# Shaping a minibinder against a bacterial IS200-like transposase domain

Target, a bacterial transposase IS200-like domain-containing protein: MQKELYKNLYKTQSIRLKDWDYRMNAAYFVTICTKDKAHYFGRIEDSKMIYSSMGIIADVLWCEIKNHNKNIELSDFIIMPNHIHGILILQNEYIDDEMMETGHALSLQKTIGKNRFQNIGKNSLSSIIGSYKSAVTKHTNRLGLEFAWQSRFYEHIIRNEQSFEKITNYILANPENWVNDELNL

Starting design, a minibinder of 90 residues: MSEEEKEEEIEELEEFLEEVEEFQKQFSEGPISYRRFEYVYAQYFGNSGNGGSFSPRIERAFRRAQHDRPELLEQLMEIIRKELEKRRRQ

Predicted complex (target, then binder):
């Protein structure tokens, strides 16, 4: 199941949706790999991820993505020895905490949803991931540690709840399935 | 390495420690953060699921991501402090 889900996600996603507007609200599954698949972030021992210092940095900075990008919500993610899987939900409008608490978000949703789509731009996911990758490199270098990313990253648009749940389960099972992971080596 | 370069590296680590301390102050994720996630999720999927409550699996995934950081932040601060001590002694 997990192996086939992984293969299908990456093989079928070499064919992007022709009419998809990447500026719309979207849930994205992303995979970011280290250079040469080097095990910078740690190791798997007894089906559990054991973080190196760089793994801790990668985890902490992933969680900080939303603090630097108000139009992002985070879902599940995993730091593996040589790659990261994560789910990011990009939104076209920021709803602050006061609006969410008082219920004003429903009124704002009605106003925005009919008239136009306000996006953070076509490059938004790439910019967010690029900034994350830069921050990890910067902070690992601050500790005197050597680190390098593979260029670019993989992305998959999550189109429905069934896929969202399948991808979440895939992420949660990653440490158990490390031995057979296509990115292991 | 010159003394000036050593001082710059120490200053960068001091800044890093301050940045992580600030992350720690912001790590608290209350019900409002989950409601924002739920709102954005429903907007994208068009309320096709359980409108005001998503599957318990998705909720657990969100909560796990928010709850595991406090210990990692403490570990990261300790790593930085040990490196600072090491470089200050050199």
């Amino acid at each position: 199941m997990q192996k086939e889900l992984y293969k299908n996600l990456y093989k079928t996603q070499s064919i992007r949706l022709k009419d998809w507007d990447y500026r719309m609200n979207a849930a994205y599954f992303v995979t970011i790999c280290t250079k040469d698949k080097a095990h910078y972030f740690g190791r798997i021992e007894d089906s559990k991820m054991i973080y190196s210092s760089m793994g801790i940095i990668a985890d902490v900075l992933w969680c900080e993505i939303k603090n630097h990008n108000k139009n992002i919500e985070l879902s599940d993610f995993i730091i593996m020895p040589n790659h990261i899987h994560g789910i990011l939900i990009l939104q076209n409008e920021y709803i602050d905490d006061e609006m969410m608490e008082t219920g004003h978000a429903l009124s704002l949703q009605k106003t925005i949803g009919k008239n136009r789509f306000q996006n953070i731009g076509k490059n938004s996911l790439s910019s967010i991931i690029g900034s994350y990758k830069s921050a990890v490199t910067k902070h690992t270098n601050r500790l005197g540690l050597e680190f390098a990313w593979q260029s670019r990253f993989y992305e998959h648009i999550i189109r429905n709840e069934q896929s969202f749940e399948k991808i979440t389960n895939y992420i949660l099972a990653n440490p158990e399935n490390w031995v057979n992971d296509e990115l292991n080596l | 390495m010159s003394e000036e370069e050593k001082e710059e590296e120490i200053e960068e680590l001091e800044e890093f420690l301050e940045e992580v301390e600030e992350f720690q102050k912001q790590f608290s994720e209350g019900p409002i953060s989950y409601r924002r996630f739920e709102y954005v999720y429903a907007q994208y999927f068009g309320n096709s699921g359980n409108g005001g409550s998503f599957s318990p699996r998705i909720e657990r995934a969100f909560r796990r991501a928010q709850h595991d950081r406090p210990e990692l932040l403490e570990q990261l601060m300790e790593i930085i402090r040990k490196e600072l001590e090491k470089r200050r002694r050199q």

The site spanned both helices and strands of the target. Binder helices 1 and 4 lay against a helical face that combined the hydrophobic I56, I57, V60 and L143 with the charged R142. Binder helix 2 crossed the target strands bearing E73, S75, I89 and Q91 and reached toward I158, E161 and F164, while helix 3 lay near the target's D76, E165 and L172.

All complexes described here were computer models, and every binding outcome was a prediction drawn from them, not a measurement. Each round made one or two substitutions in the current lead, initially the starting design, and compared the variant with that lead.

## Helices 1 and 4 and their neighbors

Round 1 introduced F23Y in helix 1, and the predicted effect on binding was neutral. The binder's F23 had packed against the target's V60, L61 and E64, and tyrosine kept these partners. The shared aromatic ring probably did the work, with the added hydroxyl finding no hydrogen bond to the target. The starting design remained the current lead.

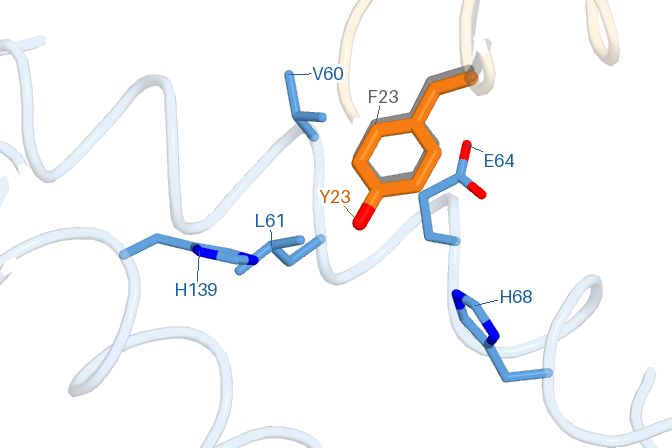
F23Y beside target V60, L61 and E64, with the old side chain in gray, the new one in orange and target residues in blue. Throughout, dashed lines are the polar contacts of just the one model drawn; the text counts only contacts that most of the models share.

In round 2, the L72F variant showed far poorer predicted binding. In helix 4, L72 had rested against the target's Y51, I56 and D59. With phenylalanine there, the complex could not be modeled reliably, so the new contacts were unknown. A rigid ring may have been too bulky for a space that suited leucine, and the substitution was dropped.

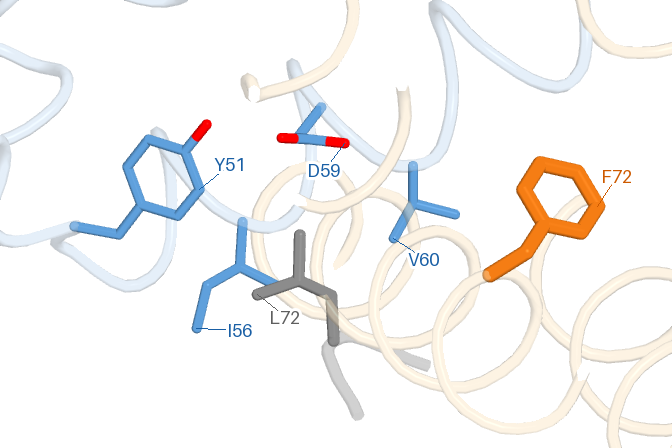
L72F near target Y51, I56, D59 and V60, with the variant superimposed on the earlier design's pose.

Round 3 combined E15W in helix 1 with R35K in helix 2, and predicted binding went down sharply. The binder's E15 had formed a salt bridge with the target's R142, whereas the uncharged tryptophan only grazed it. Neither arginine nor lysine at binder position 35 held a consistent contact, although helix 2 lost packing against the target's I89, Q91 and E161. The broken charge pair was a plausible cause, but the two substitutions were not separated. Neither was kept.

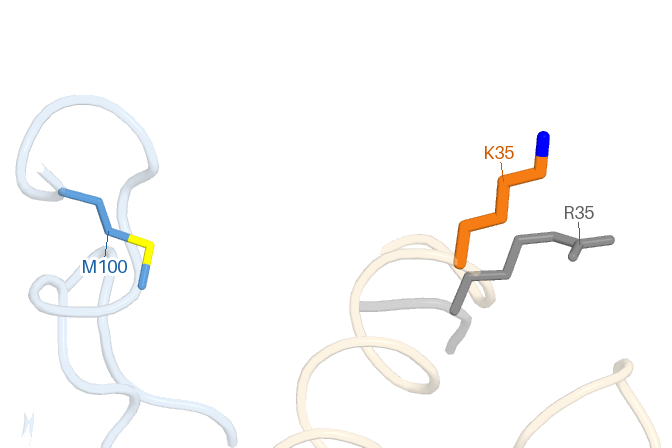
R35K shown with target M100.

With A61L in helix 3 and L76F in helix 4, round 4 was predicted to engage the target far worse than the current lead. The binder's A61 had only brushed the target's D76 and T168, while its L76 had packed on the target's I56 and V60. The variant gave no dependable pose. Both substitutions added bulk, so either could have crowded the interface, and both were discarded.

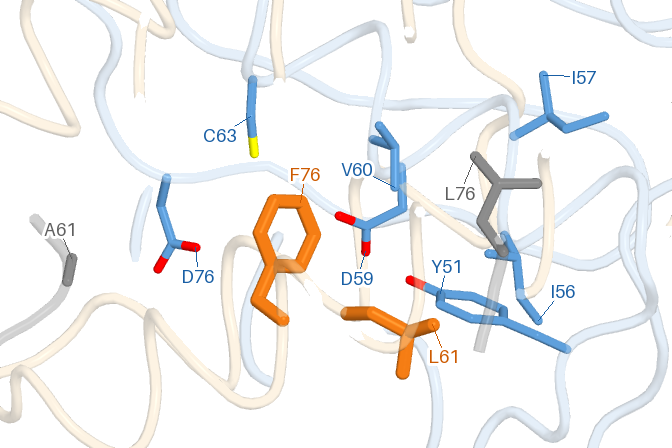
A61L and L76F near target I56, V60 and D76, with the variant superimposed on the earlier design's pose.

## Helices 2 and 3

With Y39F in helix 2 and A61D in helix 3, the round 5 binder underperformed the current lead by a wide predicted margin. Its Y39 had packed on the target's I95 and M100, and A61 had made only glancing contact. In the variant the binder shifted, and neither new side chain held on to the target. An aspartate near the target's D76 might have been repelled, but the loss of the tyrosine hydroxyl could also have mattered. The pair was set aside.

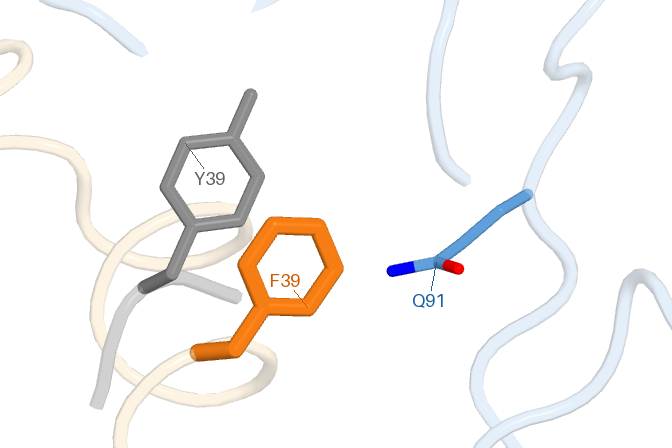
Y39F near target Q91, with the old binder superimposed on the new pose.

Round 6 tested Y41I in helix 2, with a strongly unfavorable predicted effect. The binder's Y41 had packed on the target's E161 and F164, but the isoleucine variant could not be placed with confidence. Isoleucine is hydrophobic, yet it is shorter and branched, and it probably could not replace the reach and flat face of the ring. Tyrosine stayed.

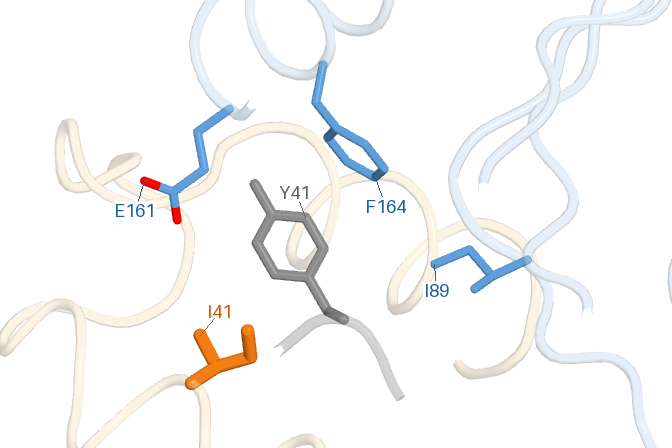
Y41I near target I89, E161 and F164, with the variant superimposed on the earlier design's pose.

In round 7, the variant carrying R64F in helix 3 and L76F in helix 4 showed much poorer predicted binding. The binder's R64 had paired with the target's D76 and packed on L172, and its L76 had covered the target's I56 and V60. No reliable pose emerged. Phenylalanine could not supply the salt bridge, but L76F had also been present in round 4, so the loss could not be assigned to either substitution alone. The starting design was still the current lead.

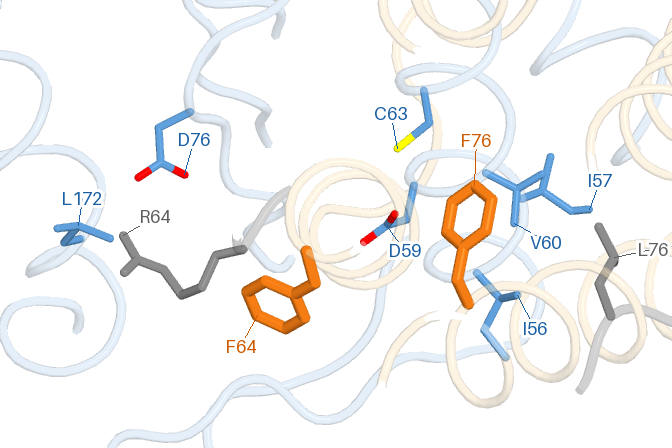
R64F and L76F near target I56, V60, D76 and L172, with the variant superimposed on the earlier design's pose.

## The rim near the first loop

Round 8 placed I32S in the loop between helices 1 and 2, and predicted binding went up. The isoleucine had made only marginal contact with the target's D97, and the serine had no stable partner. Elsewhere, the binder's F27, V40 and Q43 gained packing on the target's C63, E73 and Q109, respectively, while some other packing was lost. Direct contacts did not explain the gain, though a small polar residue may have suited a loop beside an acidic surface. This variant became the current lead.

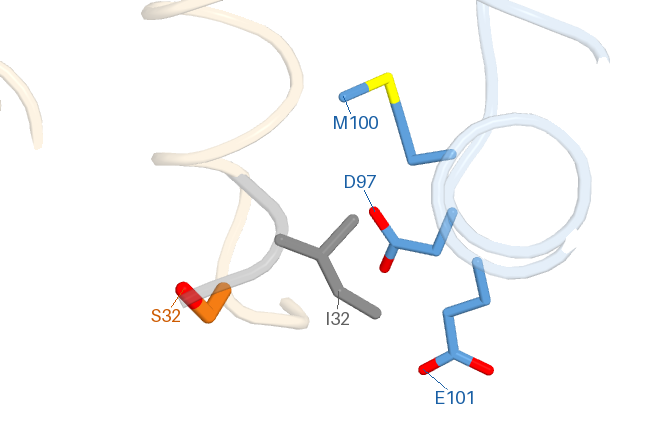
I32S near target D97, M100 and E101.

With Q26W in helix 1 and F62W in helix 3, round 9 was predicted to engage the target better than the current lead. The binder's Q26 had hydrogen-bonded to the target's N67. Tryptophan kept a hydrogen bond to that residue and added packing on both K66 and N67, as befits a broad ring that carries its own donor. The binder's S32 also came to rest on the target's K66.

Binder position 62 had no lasting target contact before or after. The contacts therefore pointed to Q26W, but an indirect contribution from F62W could not be excluded. Both were carried forward with I32S in the new current lead.

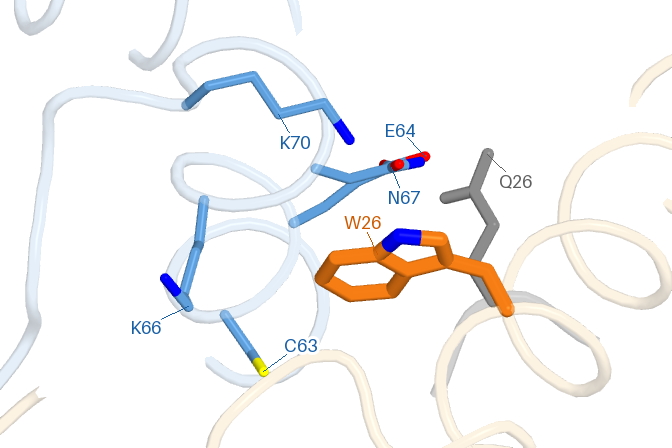
Q26W beside target K66 and N67.

## The aromatic residues of helix 2

With Y34A and F37R in helix 2, the round 10 binder was predicted to fall far short of the current lead. Binder position 34 had no regular target contact as either tyrosine or alanine. F37, however, had packed on the target's E73, S75 and I89. Arginine kept only E73 and brought its positive charge close to the target's K66, while the binder's W26 lost its packing on K66 and its hydrogen bond to N67. Repulsion may have disturbed this region, though the round alone could not separate the substitutions. Neither was retained.

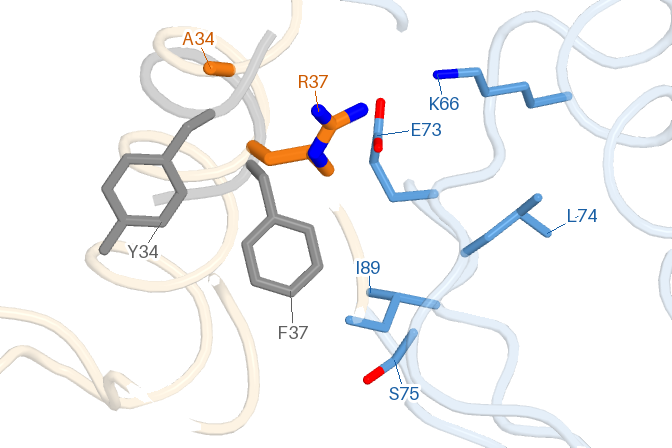
Y34A and F37R, shown with target K66, E73, S75 and I89.

Round 11 introduced Y44I, further along helix 2, and its predicted effect was neutral. The binder's Y44 had packed on the target's N25, A26 and A27 and hydrogen-bonded to the backbone of I158. Isoleucine kept the packing on N25 and A26 but gave up the rest. That hydrogen bond thus appeared dispensable, despite looking important in the structure. The current lead kept its tyrosine.

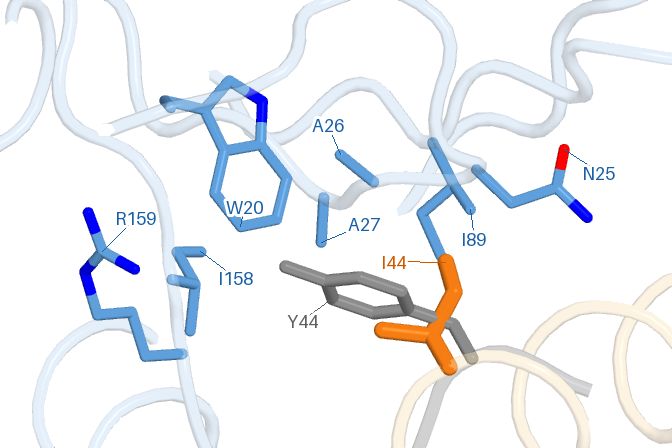
Y44I near target N25, A26, A27 and I158.

In round 12, the variant pairing E19D in helix 1 with F37R showed far poorer predicted binding. The binder's E19 had formed a salt bridge with the target's R142, but aspartate, one methylene shorter, made no steady contact. R37 gave up the phenylalanine's packing and merely skimmed the target's E73 and L74. The whole binder shifted, and its F16 left the target's R142 and L143. With F37R present, the cost of E19D itself was unknown, and the pair was dropped.

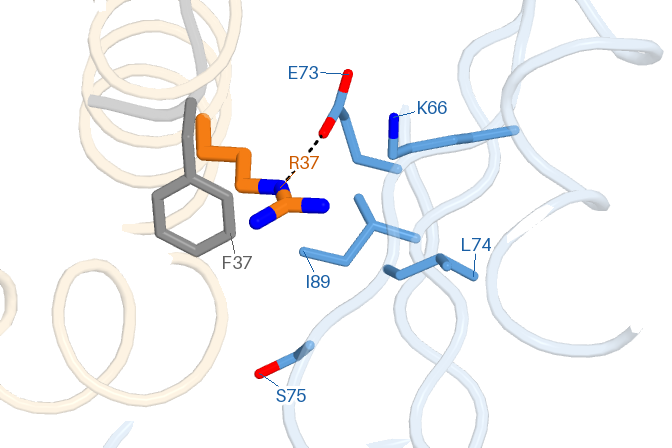
F37R near target K66, E73, L74, S75 and I89.

Round 13 tested F37R alone, and predicted binding fell steeply. The arginine hydrogen-bonded to the backbone of the target's L74, but it lost the ring's packing on E73, S75 and I89 and again approached K66. This substitution was therefore enough by itself to produce a loss like those in rounds 10 and 12. Reduced packing, common to all three variants, was the likeliest reason, with charge repulsion perhaps adding to it in two. Phenylalanine stayed.

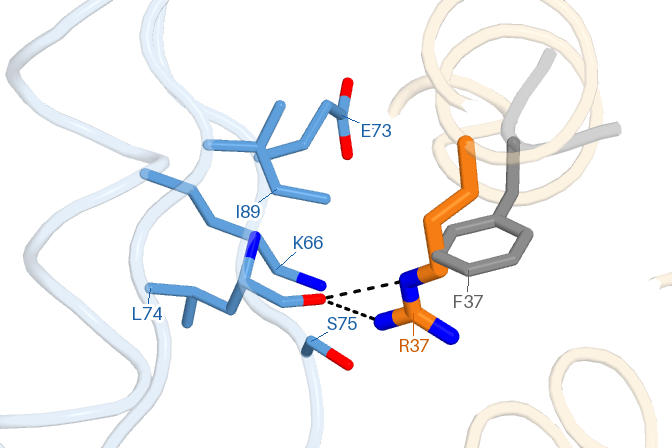
F37R as a single substitution, near target K66, L74, S75 and I89.

## The patches around target R142 and E161

With F16W in helix 1 and S33G in the first loop, round 14 was predicted to engage the target less well than the current lead. The binder's F16 had packed on the target's H139, R142 and L143, and tryptophan kept these and added I57. However, the binder's E15 and E19 both lost their salt bridges to R142. Binder position 33 had no consistent target contact in either form. The larger ring may have won packing at the expense of neighboring charge pairs, although glycine could also have loosened the loop. Neither substitution was kept.

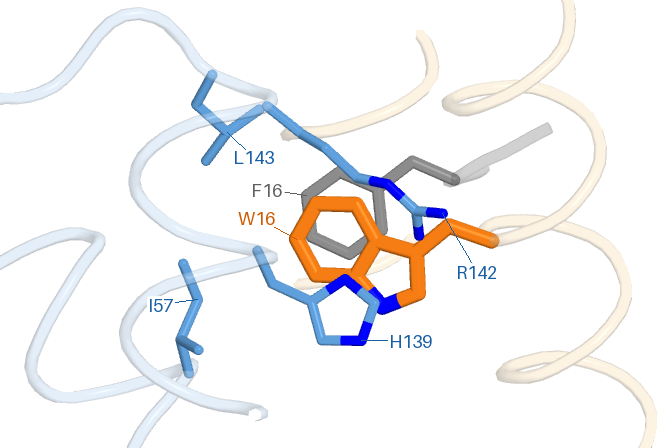
F16W among target I57, H139, R142 and L143.

With Y41R in helix 2, the round 15 binder greatly underperformed the current lead in the prediction. Its Y41 had packed on the target's E161 and F164 and, in this lead, also hydrogen-bonded to E161. Arginine might have seemed a natural partner for that glutamate, but it made no stable contact and the pose shifted. Together with Y41I, this suggested that neither hydrophobicity nor complementary charge alone could replace the tyrosine ring. The substitution was discarded.

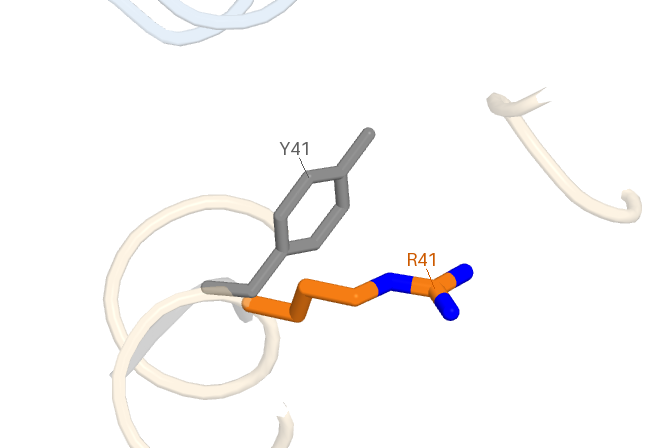
Y41R, with the old binder superimposed on the new pose and no target residue close enough to be drawn.

## What the target asked of a binder

The best design overall came from round 9 and carried Q26W, I32S and F62W. Its interface was modeled with confidence, and it was predicted to bind far better than the starting design.

Final design: MSEEEKEEEIEELEEFLEEVEEFQKWFSEGPSSYRRFEYVYAQYFGNSGNGGSFSPRIERAWRRAQHDRPELLEQLMEIIRKELEKRRRQ

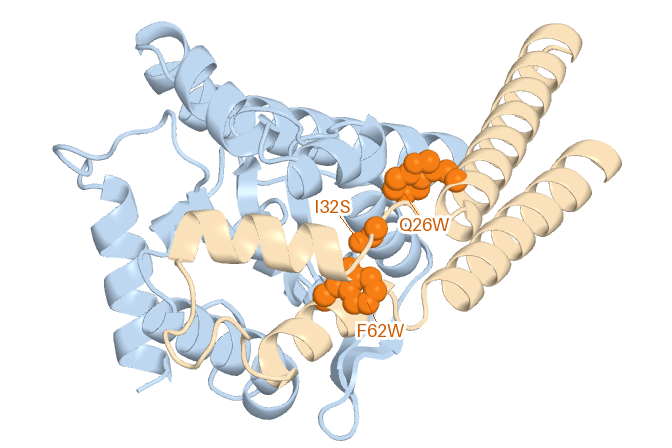
The whole final complex, with the target in pale blue, the binder in pale orange and side chains that differ from the start as orange spheres.

The predictions favored an interface carried by aromatic residues on binder helix 2, with F37 over the target's S75 and I89, and Y41 against its E161 and F164. On helix 4 they favored leucine at position 72 against the target's I56 and, less certainly, at position 76 against V60. Binder position 23 accepted either phenylalanine or tyrosine, and position 44 either tyrosine or isoleucine.

At the rim, the models preferred serine to isoleucine at binder position 32. They also favored tryptophan at position 26, against the target's K66 and N67, though this was tested only alongside F62W. Evidence from paired substitutions supported keeping the binder's E15, F16 and E19 around the target's R142, and its R64 opposite D76.

The clearest things to avoid, by these predictions, were arginine at binder position 37, isoleucine or arginine at 41, and phenylalanine at 72. Leucine or aspartate at 61 and phenylalanine at 76 were also suspect, though never tested alone.